The target was the large ribosomal subunit protein uL23 of Onion yellows phytoplasma. The site spanned its N-terminal residues, a helix in the middle of the chain and a loop near the C-terminus. No experimental measurements went into this work; structures and binding effects alike were computed.

Target sequence: MNKYYDLVKAPIITELTNKLIERQNKYTFKVAKTANKVEIKKALESIFQVKVLSVNTRNVLPQFKRKGKFEGYTSGYKKAICKVAPGQKIEILANE

Starting nanobody, numbered sequentially along the chain: QVQLVESGGGLVQAGASLRLSCAASGSGGTYTTISAGWYRQAPGKQRELVAAIIEKFGTTNYADSVKGRFTISRDRAKNMVYLQMNSLKPEDTAVYYCNFRYILRNEIRESWGQGTQVTVSS

Each variant carried one mutation in the nanobody and was compared with the template, the best design up to that point.

F57W changed a CDR2 residue that lay against target K9, A10, P11 and F48. Predicted binding was weaker, and the starting design remained the template. The variant could not be placed reliably, perhaps because the indole was too bulky for this patch.

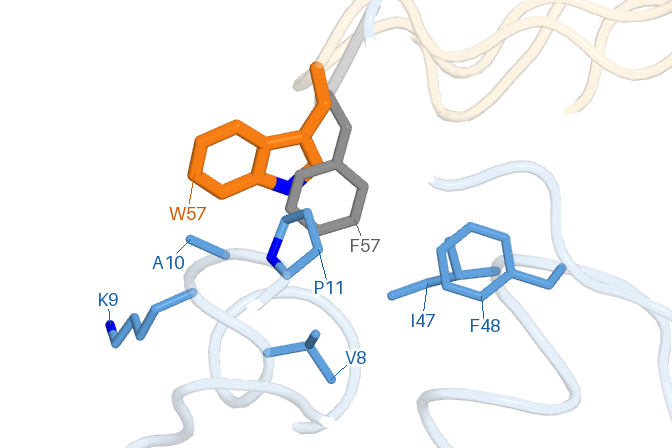
F57W overlaid on the template pose near target V8–P11, I47 and F48, with the old side chain gray, the new one orange and target residues blue. These views use one predicted model apiece and draw its polar contacts as dashes; only those that persist from model to model count as bonds in the text.

I34L altered a CDR1 residue resting on target Y5. Computed binding went up sharply, and this variant became the template. The pose shifted, with L34 now against target S46 and I47. Binder T32 picked up Y5, binder S35 gained hydrogen bonds to the S46 backbone and Q49, and binder T59 left target I92. Moving the side-chain branch outward probably let CDR1 settle against the helix.

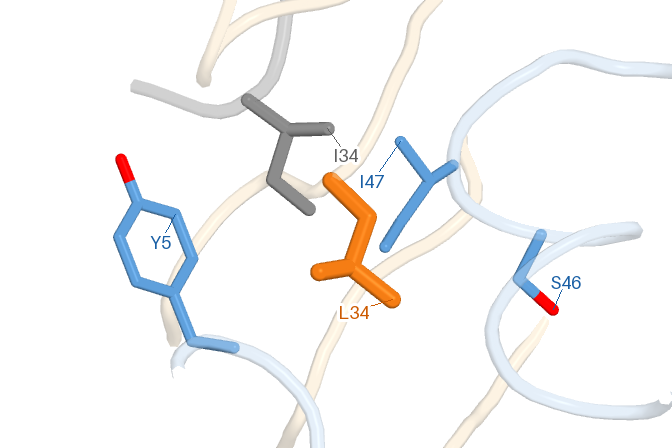
I34L with target Y5, S46 and I47.

I54Y replaced a CDR2 side chain nestled against target I47 and F48. Predicted binding was much weaker. Y54 kept F48 and hydrogen-bonded to Q49, but the pose moved. Although binder K56 gained contacts, L34 lost target S46 and S35 lost both hydrogen bonds. The ring seemed to fit poorly enough to pry CDR1 from the helix.

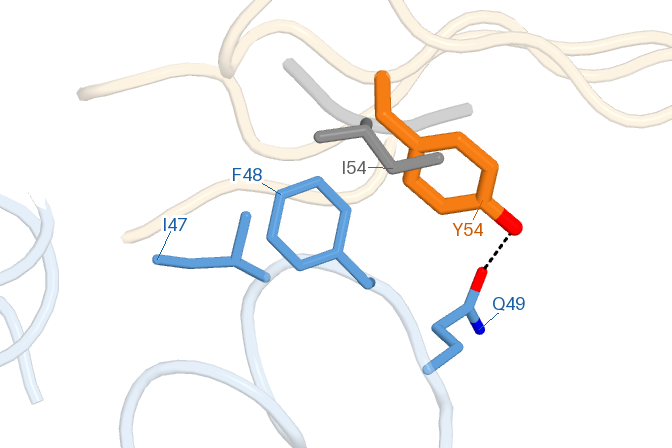
I54Y with target I47, F48 and Q49.

I108T, in CDR3, changed a residue in contact with target Y4, K42 and S46. Computed binding fell steeply, and no dependable pose emerged. Threonine keeps the branching but is shorter and more polar, so it likely covered this surface less well.

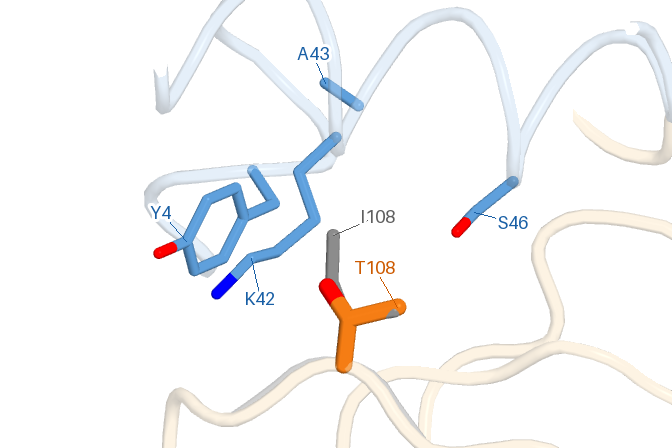
I108T overlaid on the template pose near target Y4, K42, A43 and S46.

R101S shortened a CDR3 residue that touched target S46 and hydrogen-bonded to Q49 and the E45 backbone. Predicted binding was about the same, and the template kept R101. Serine retained only the S46 contact, suggesting that the arginine's hydrogen bonds contributed little overall.

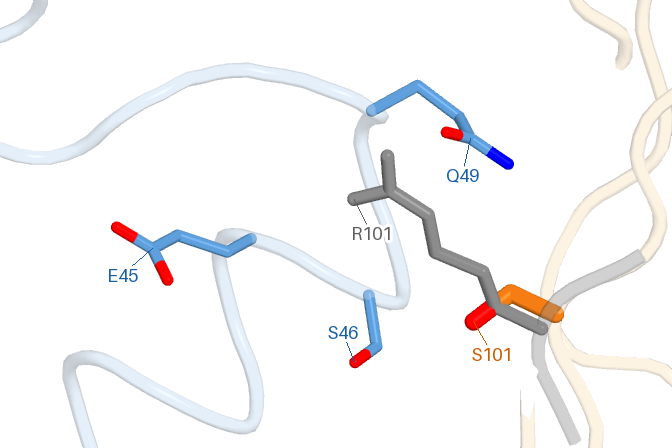
R101S with target E45, S46 and Q49.

N99K replaced another CDR3 hydrogen-bond partner of target Q49. The result was far weaker predicted binding, with the complex left uncertain. A long, charged lysine presumably could not reproduce the short amide's bond in the space available.

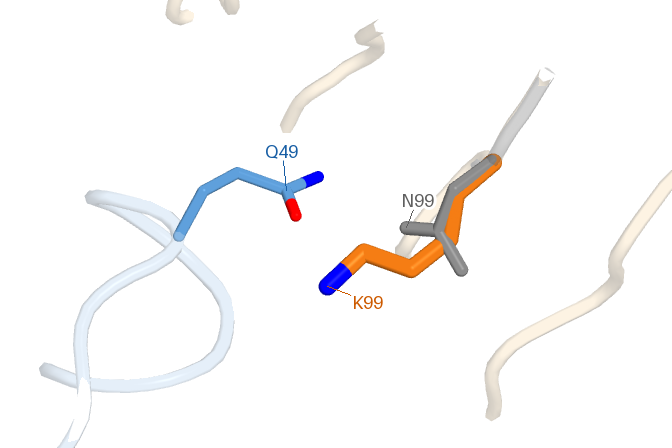
N99K overlaid on the template pose near target Q49.

I54L returned to the CDR2 residue beside target I47 and F48. Computed binding dropped a long way, and the pose was unreliable. Leucine matches isoleucine in size and hydrophobicity, so this result and the tyrosine one together pointed to a need for isoleucine's particular shape.

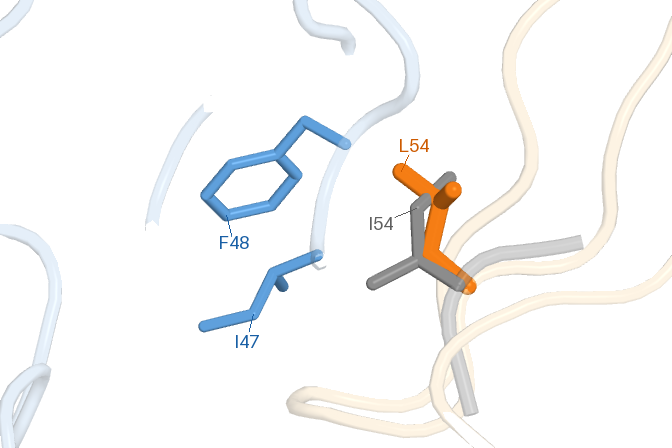
I54L with target I47 and F48.

S35Q lengthened the CDR1 residue that hydrogen-bonded to target Q49 and the S46 backbone. Predicted binding weakened greatly, and no arrangement could be trusted. Glutamine can also form hydrogen bonds, but was probably too long for so close an approach to the helix.

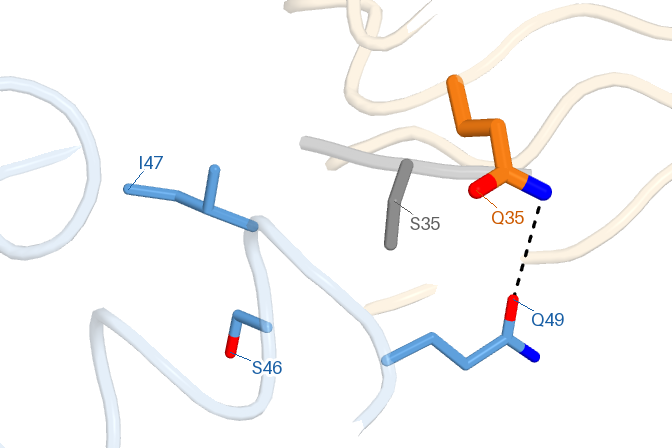
S35Q with target S46, I47 and Q49.

F57M exchanged the CDR2 ring, by now lying against target V8, P11, I47 and F48, for a flexible chain. Computed binding went down markedly, without a well-defined pose. Hydrophobicity alone appeared insufficient; the flat, rigid ring may have matched the patch better.

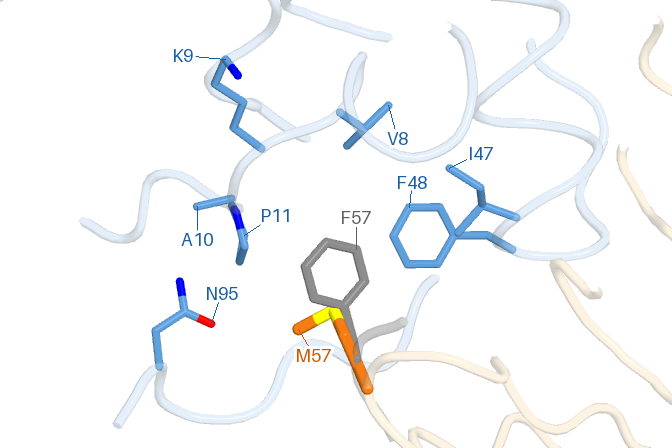
F57M overlaid on the template pose near target V8–P11, I47, F48 and N95.

I108E put a charge on the CDR3 position covering target Y4, K42 and S46. Predicted binding was much weaker. E108 hydrogen-bonded to S46 but left Y4 and made no salt bridge with K42. Despite new CDR2 contacts, binder L34 lost the helix and S35 lost its bond to the target backbone. As with threonine, a polar group seemed a poor substitute for nonpolar cover.

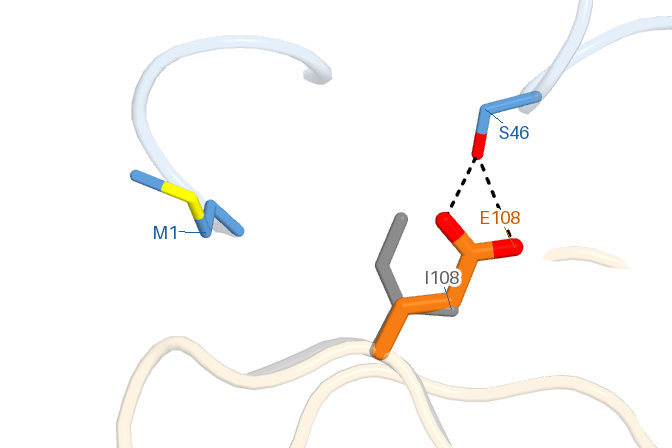
I108E with target M1 and S46, the earlier binder overlaid on the new pose.

S35F placed a ring where the CDR1 serine bonded to target Q49 and the S46 backbone. Computed binding declined steeply, and the binder had no convincing placement. The hydroxyl was gone, and the glutamine and phenylalanine results were both consistent with little spare room here.

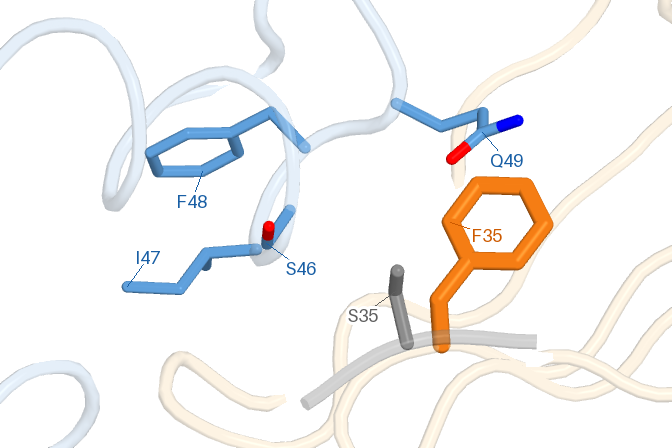
S35F with target S46, I47, F48 and Q49.

I103L changed a CDR3 residue touching target N2, Y4 and Y5. Predicted binding came out far weaker, with no settled pose. Leucine may have fitted the N-terminal segment less well while offering no polar interaction in return, though there were no reliable contacts to confirm this.

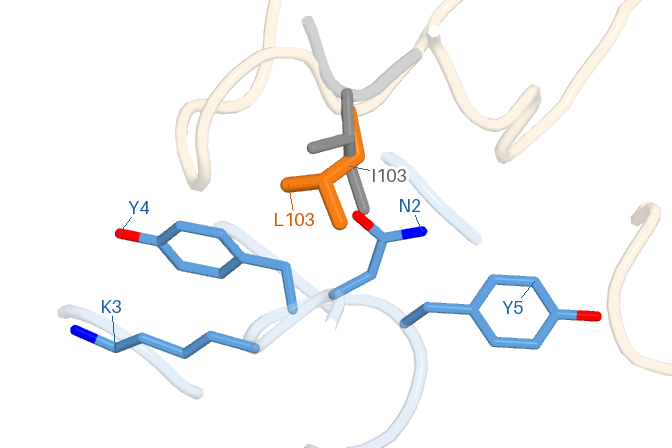
I103L overlaid on the template pose near target N2, K3, Y4 and Y5.

N61G removed a CDR2 side chain that lay along target E91 and hydrogen-bonded to the K89 and E91 backbone. Computed binding went down. Glycine only grazed E91, and binder F57 lost target I47, although binder T59 regained I92. The amide had probably helped fasten CDR2 to the C-terminal loop.

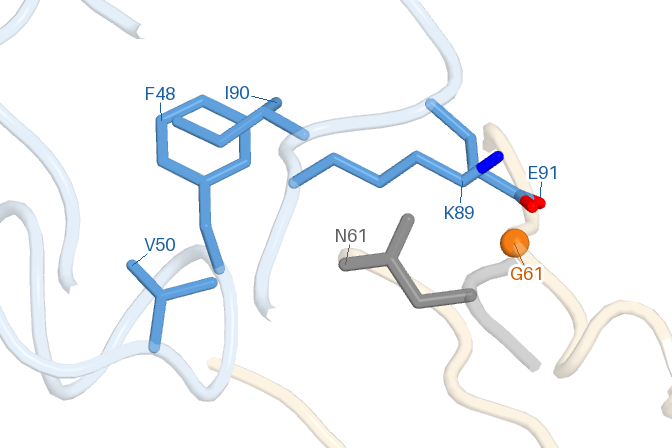
N61G with target F48, V50, K89, I90 and E91.

N106D altered a CDR3 residue that only brushed target M1 and Y4. Predicted binding was stronger, and the mutation was carried into the template. D106 formed a hydrogen bond with target N2. A carboxylate is a good acceptor, and its charge may also have suited the nearby K3.

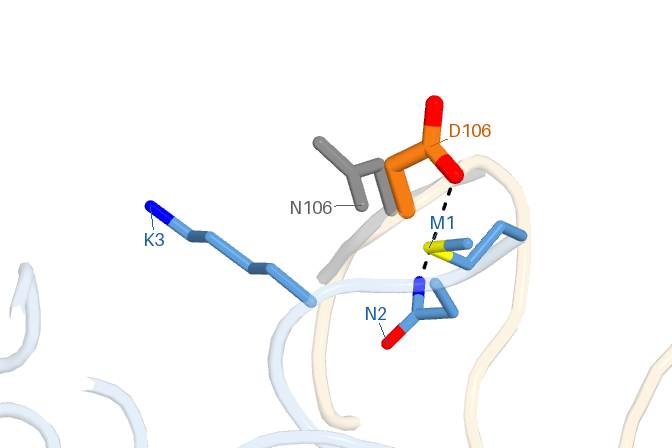
N106D with target M1, N2 and K3.

E107F changed the next CDR3 residue, which had no persistent contact with the target. Computed binding fell sharply. F107 made no lasting contact either, while binder L49 reached target Q49 and binder T59 reached target L93. These contacts did not explain the loss; an effect on loop shape or charge was possible.

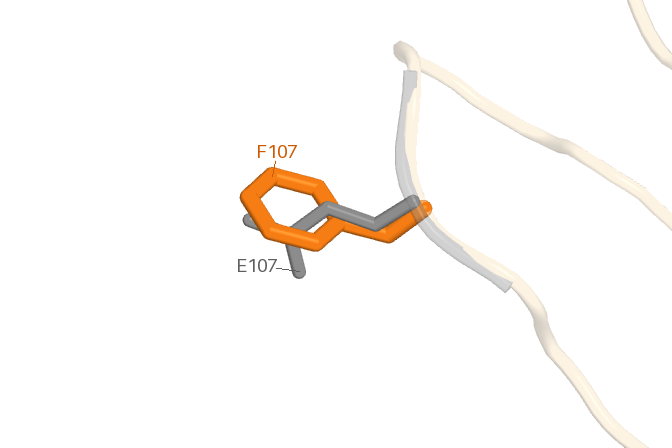
E107F, with no target residue close enough to be drawn.

T59H replaced a CDR2 residue that hydrogen-bonded to the backbone of target E91. Predicted binding was far weaker, and the pose was left in doubt. The imidazole was likely too large to stand in for a small hydroxyl beside that backbone.

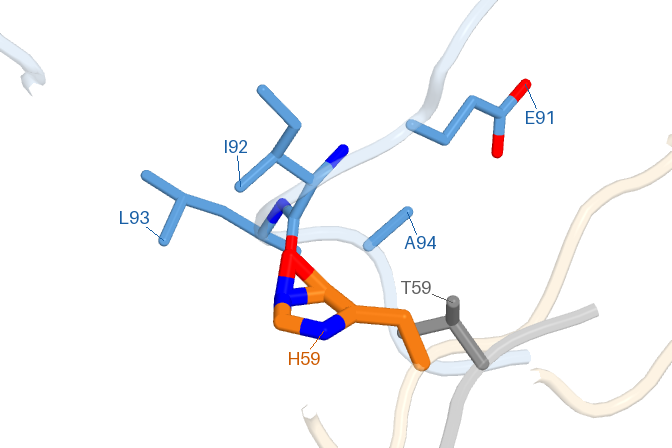
T59H with target E91, I92, L93 and A94.

I103E introduced an acid at the CDR3 position facing target N2, Y4 and Y5. Computed binding rose substantially, and this variant became the template. E103 lay against N2, K3 and Y4 and hydrogen-bonded to the backbone of K3, Y4 and Y5. Binder T32 gained target N2 and binder D106 gained K3, while binder F57 lost I47. The first turn of a helix exposes unpaired backbone NH groups, and the carboxylate probably capped them, which neither isoleucine nor leucine could do.

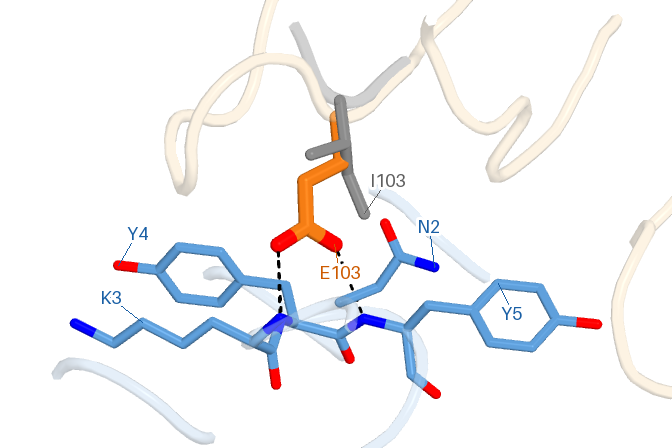
I103E with target N2, K3, Y4 and Y5.

F57I put a branched aliphatic residue where the CDR2 ring met target V8, A10, P11 and F48. Predicted binding became much weaker, with no credible pose. Taken with tryptophan and methionine, this suggested that the patch suited both the size and the flatness of a phenyl ring.

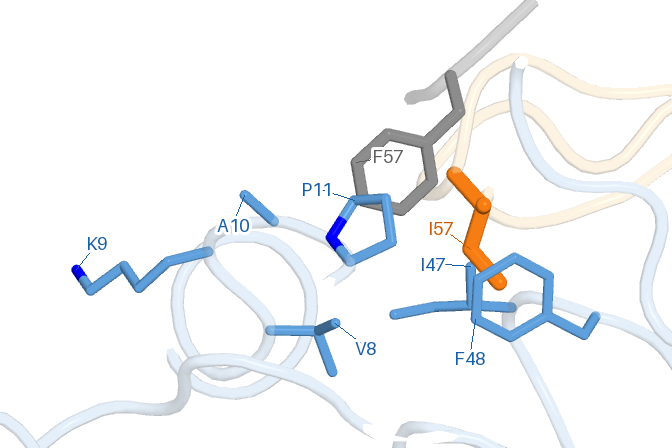
F57I overlaid on the template pose near target V8–P11, I47 and F48.

K56D reversed the charge of a CDR2 residue that lay along target Y5 and hydrogen-bonded to the Y5 and V8 backbone. Computed binding went down greatly, and the complex could not be modelled with confidence. Aspartate lacks lysine's reach and cannot donate to backbone carbonyls; nearby target D6 may also have repelled it.

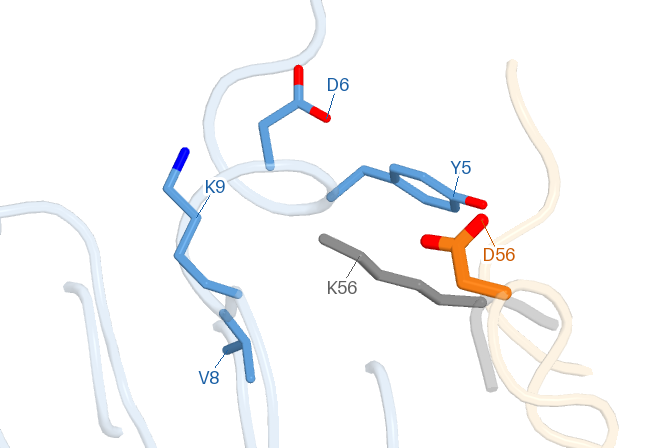
K56D overlaid on the template pose near target Y5, D6, V8 and K9.

The best design overall carried I34L, N106D and I103E. Its predicted binding was far stronger than that of the starting nanobody, and its modelled interface was confident.

Final sequence: QVQLVESGGGLVQAGASLRLSCAASGSGGTYTTLSAGWYRQAPGKQRELVAAIIEKFGTTNYADSVKGRFTISRDRAKNMVYLQMNSLKPEDTAVYYCNFRYELRDEIRESWGQGTQVTVSS

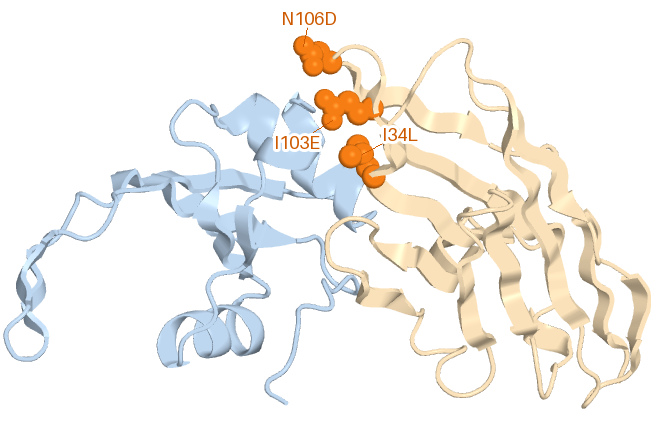
The whole final complex, with the target pale blue, the binder pale orange and side chains that differ from the start as orange spheres.

The predictions favored closely fitting nonpolar side chains at the center of this site: binder L34 against target Y5, S46 and I47, I54 against I47 and F48, F57 over V8, A10, P11 and F48, and I108 across Y4, K42 and S46. Shape appeared to matter as much as hydrophobicity, since even similar replacements at binder positions 54 and 57 weakened predicted binding.

Around that center, they favored polar groups of the right reach. Acids suited the target's N-terminus, with binder E103 bonding to the K3–Y5 backbone and D106 alongside. Compact S35 and N99 served target Q49, with S35 also holding the S46 backbone, while the long K56 reached the Y5 and V8 backbone. Binder N61 bonded to the backbone at target E91, and T59 was best left in place, although its own bond there did not persist in the final model. Binder R101 tolerated shortening to serine.

The changes to avoid, by these predictions, were larger side chains at binder positions 35, 54, 59 and 99, polar ones at 108, an acid at 56, leucine at 103, glycine at 61, and phenylalanine in place of E107, even though that residue made no steady contact with the target.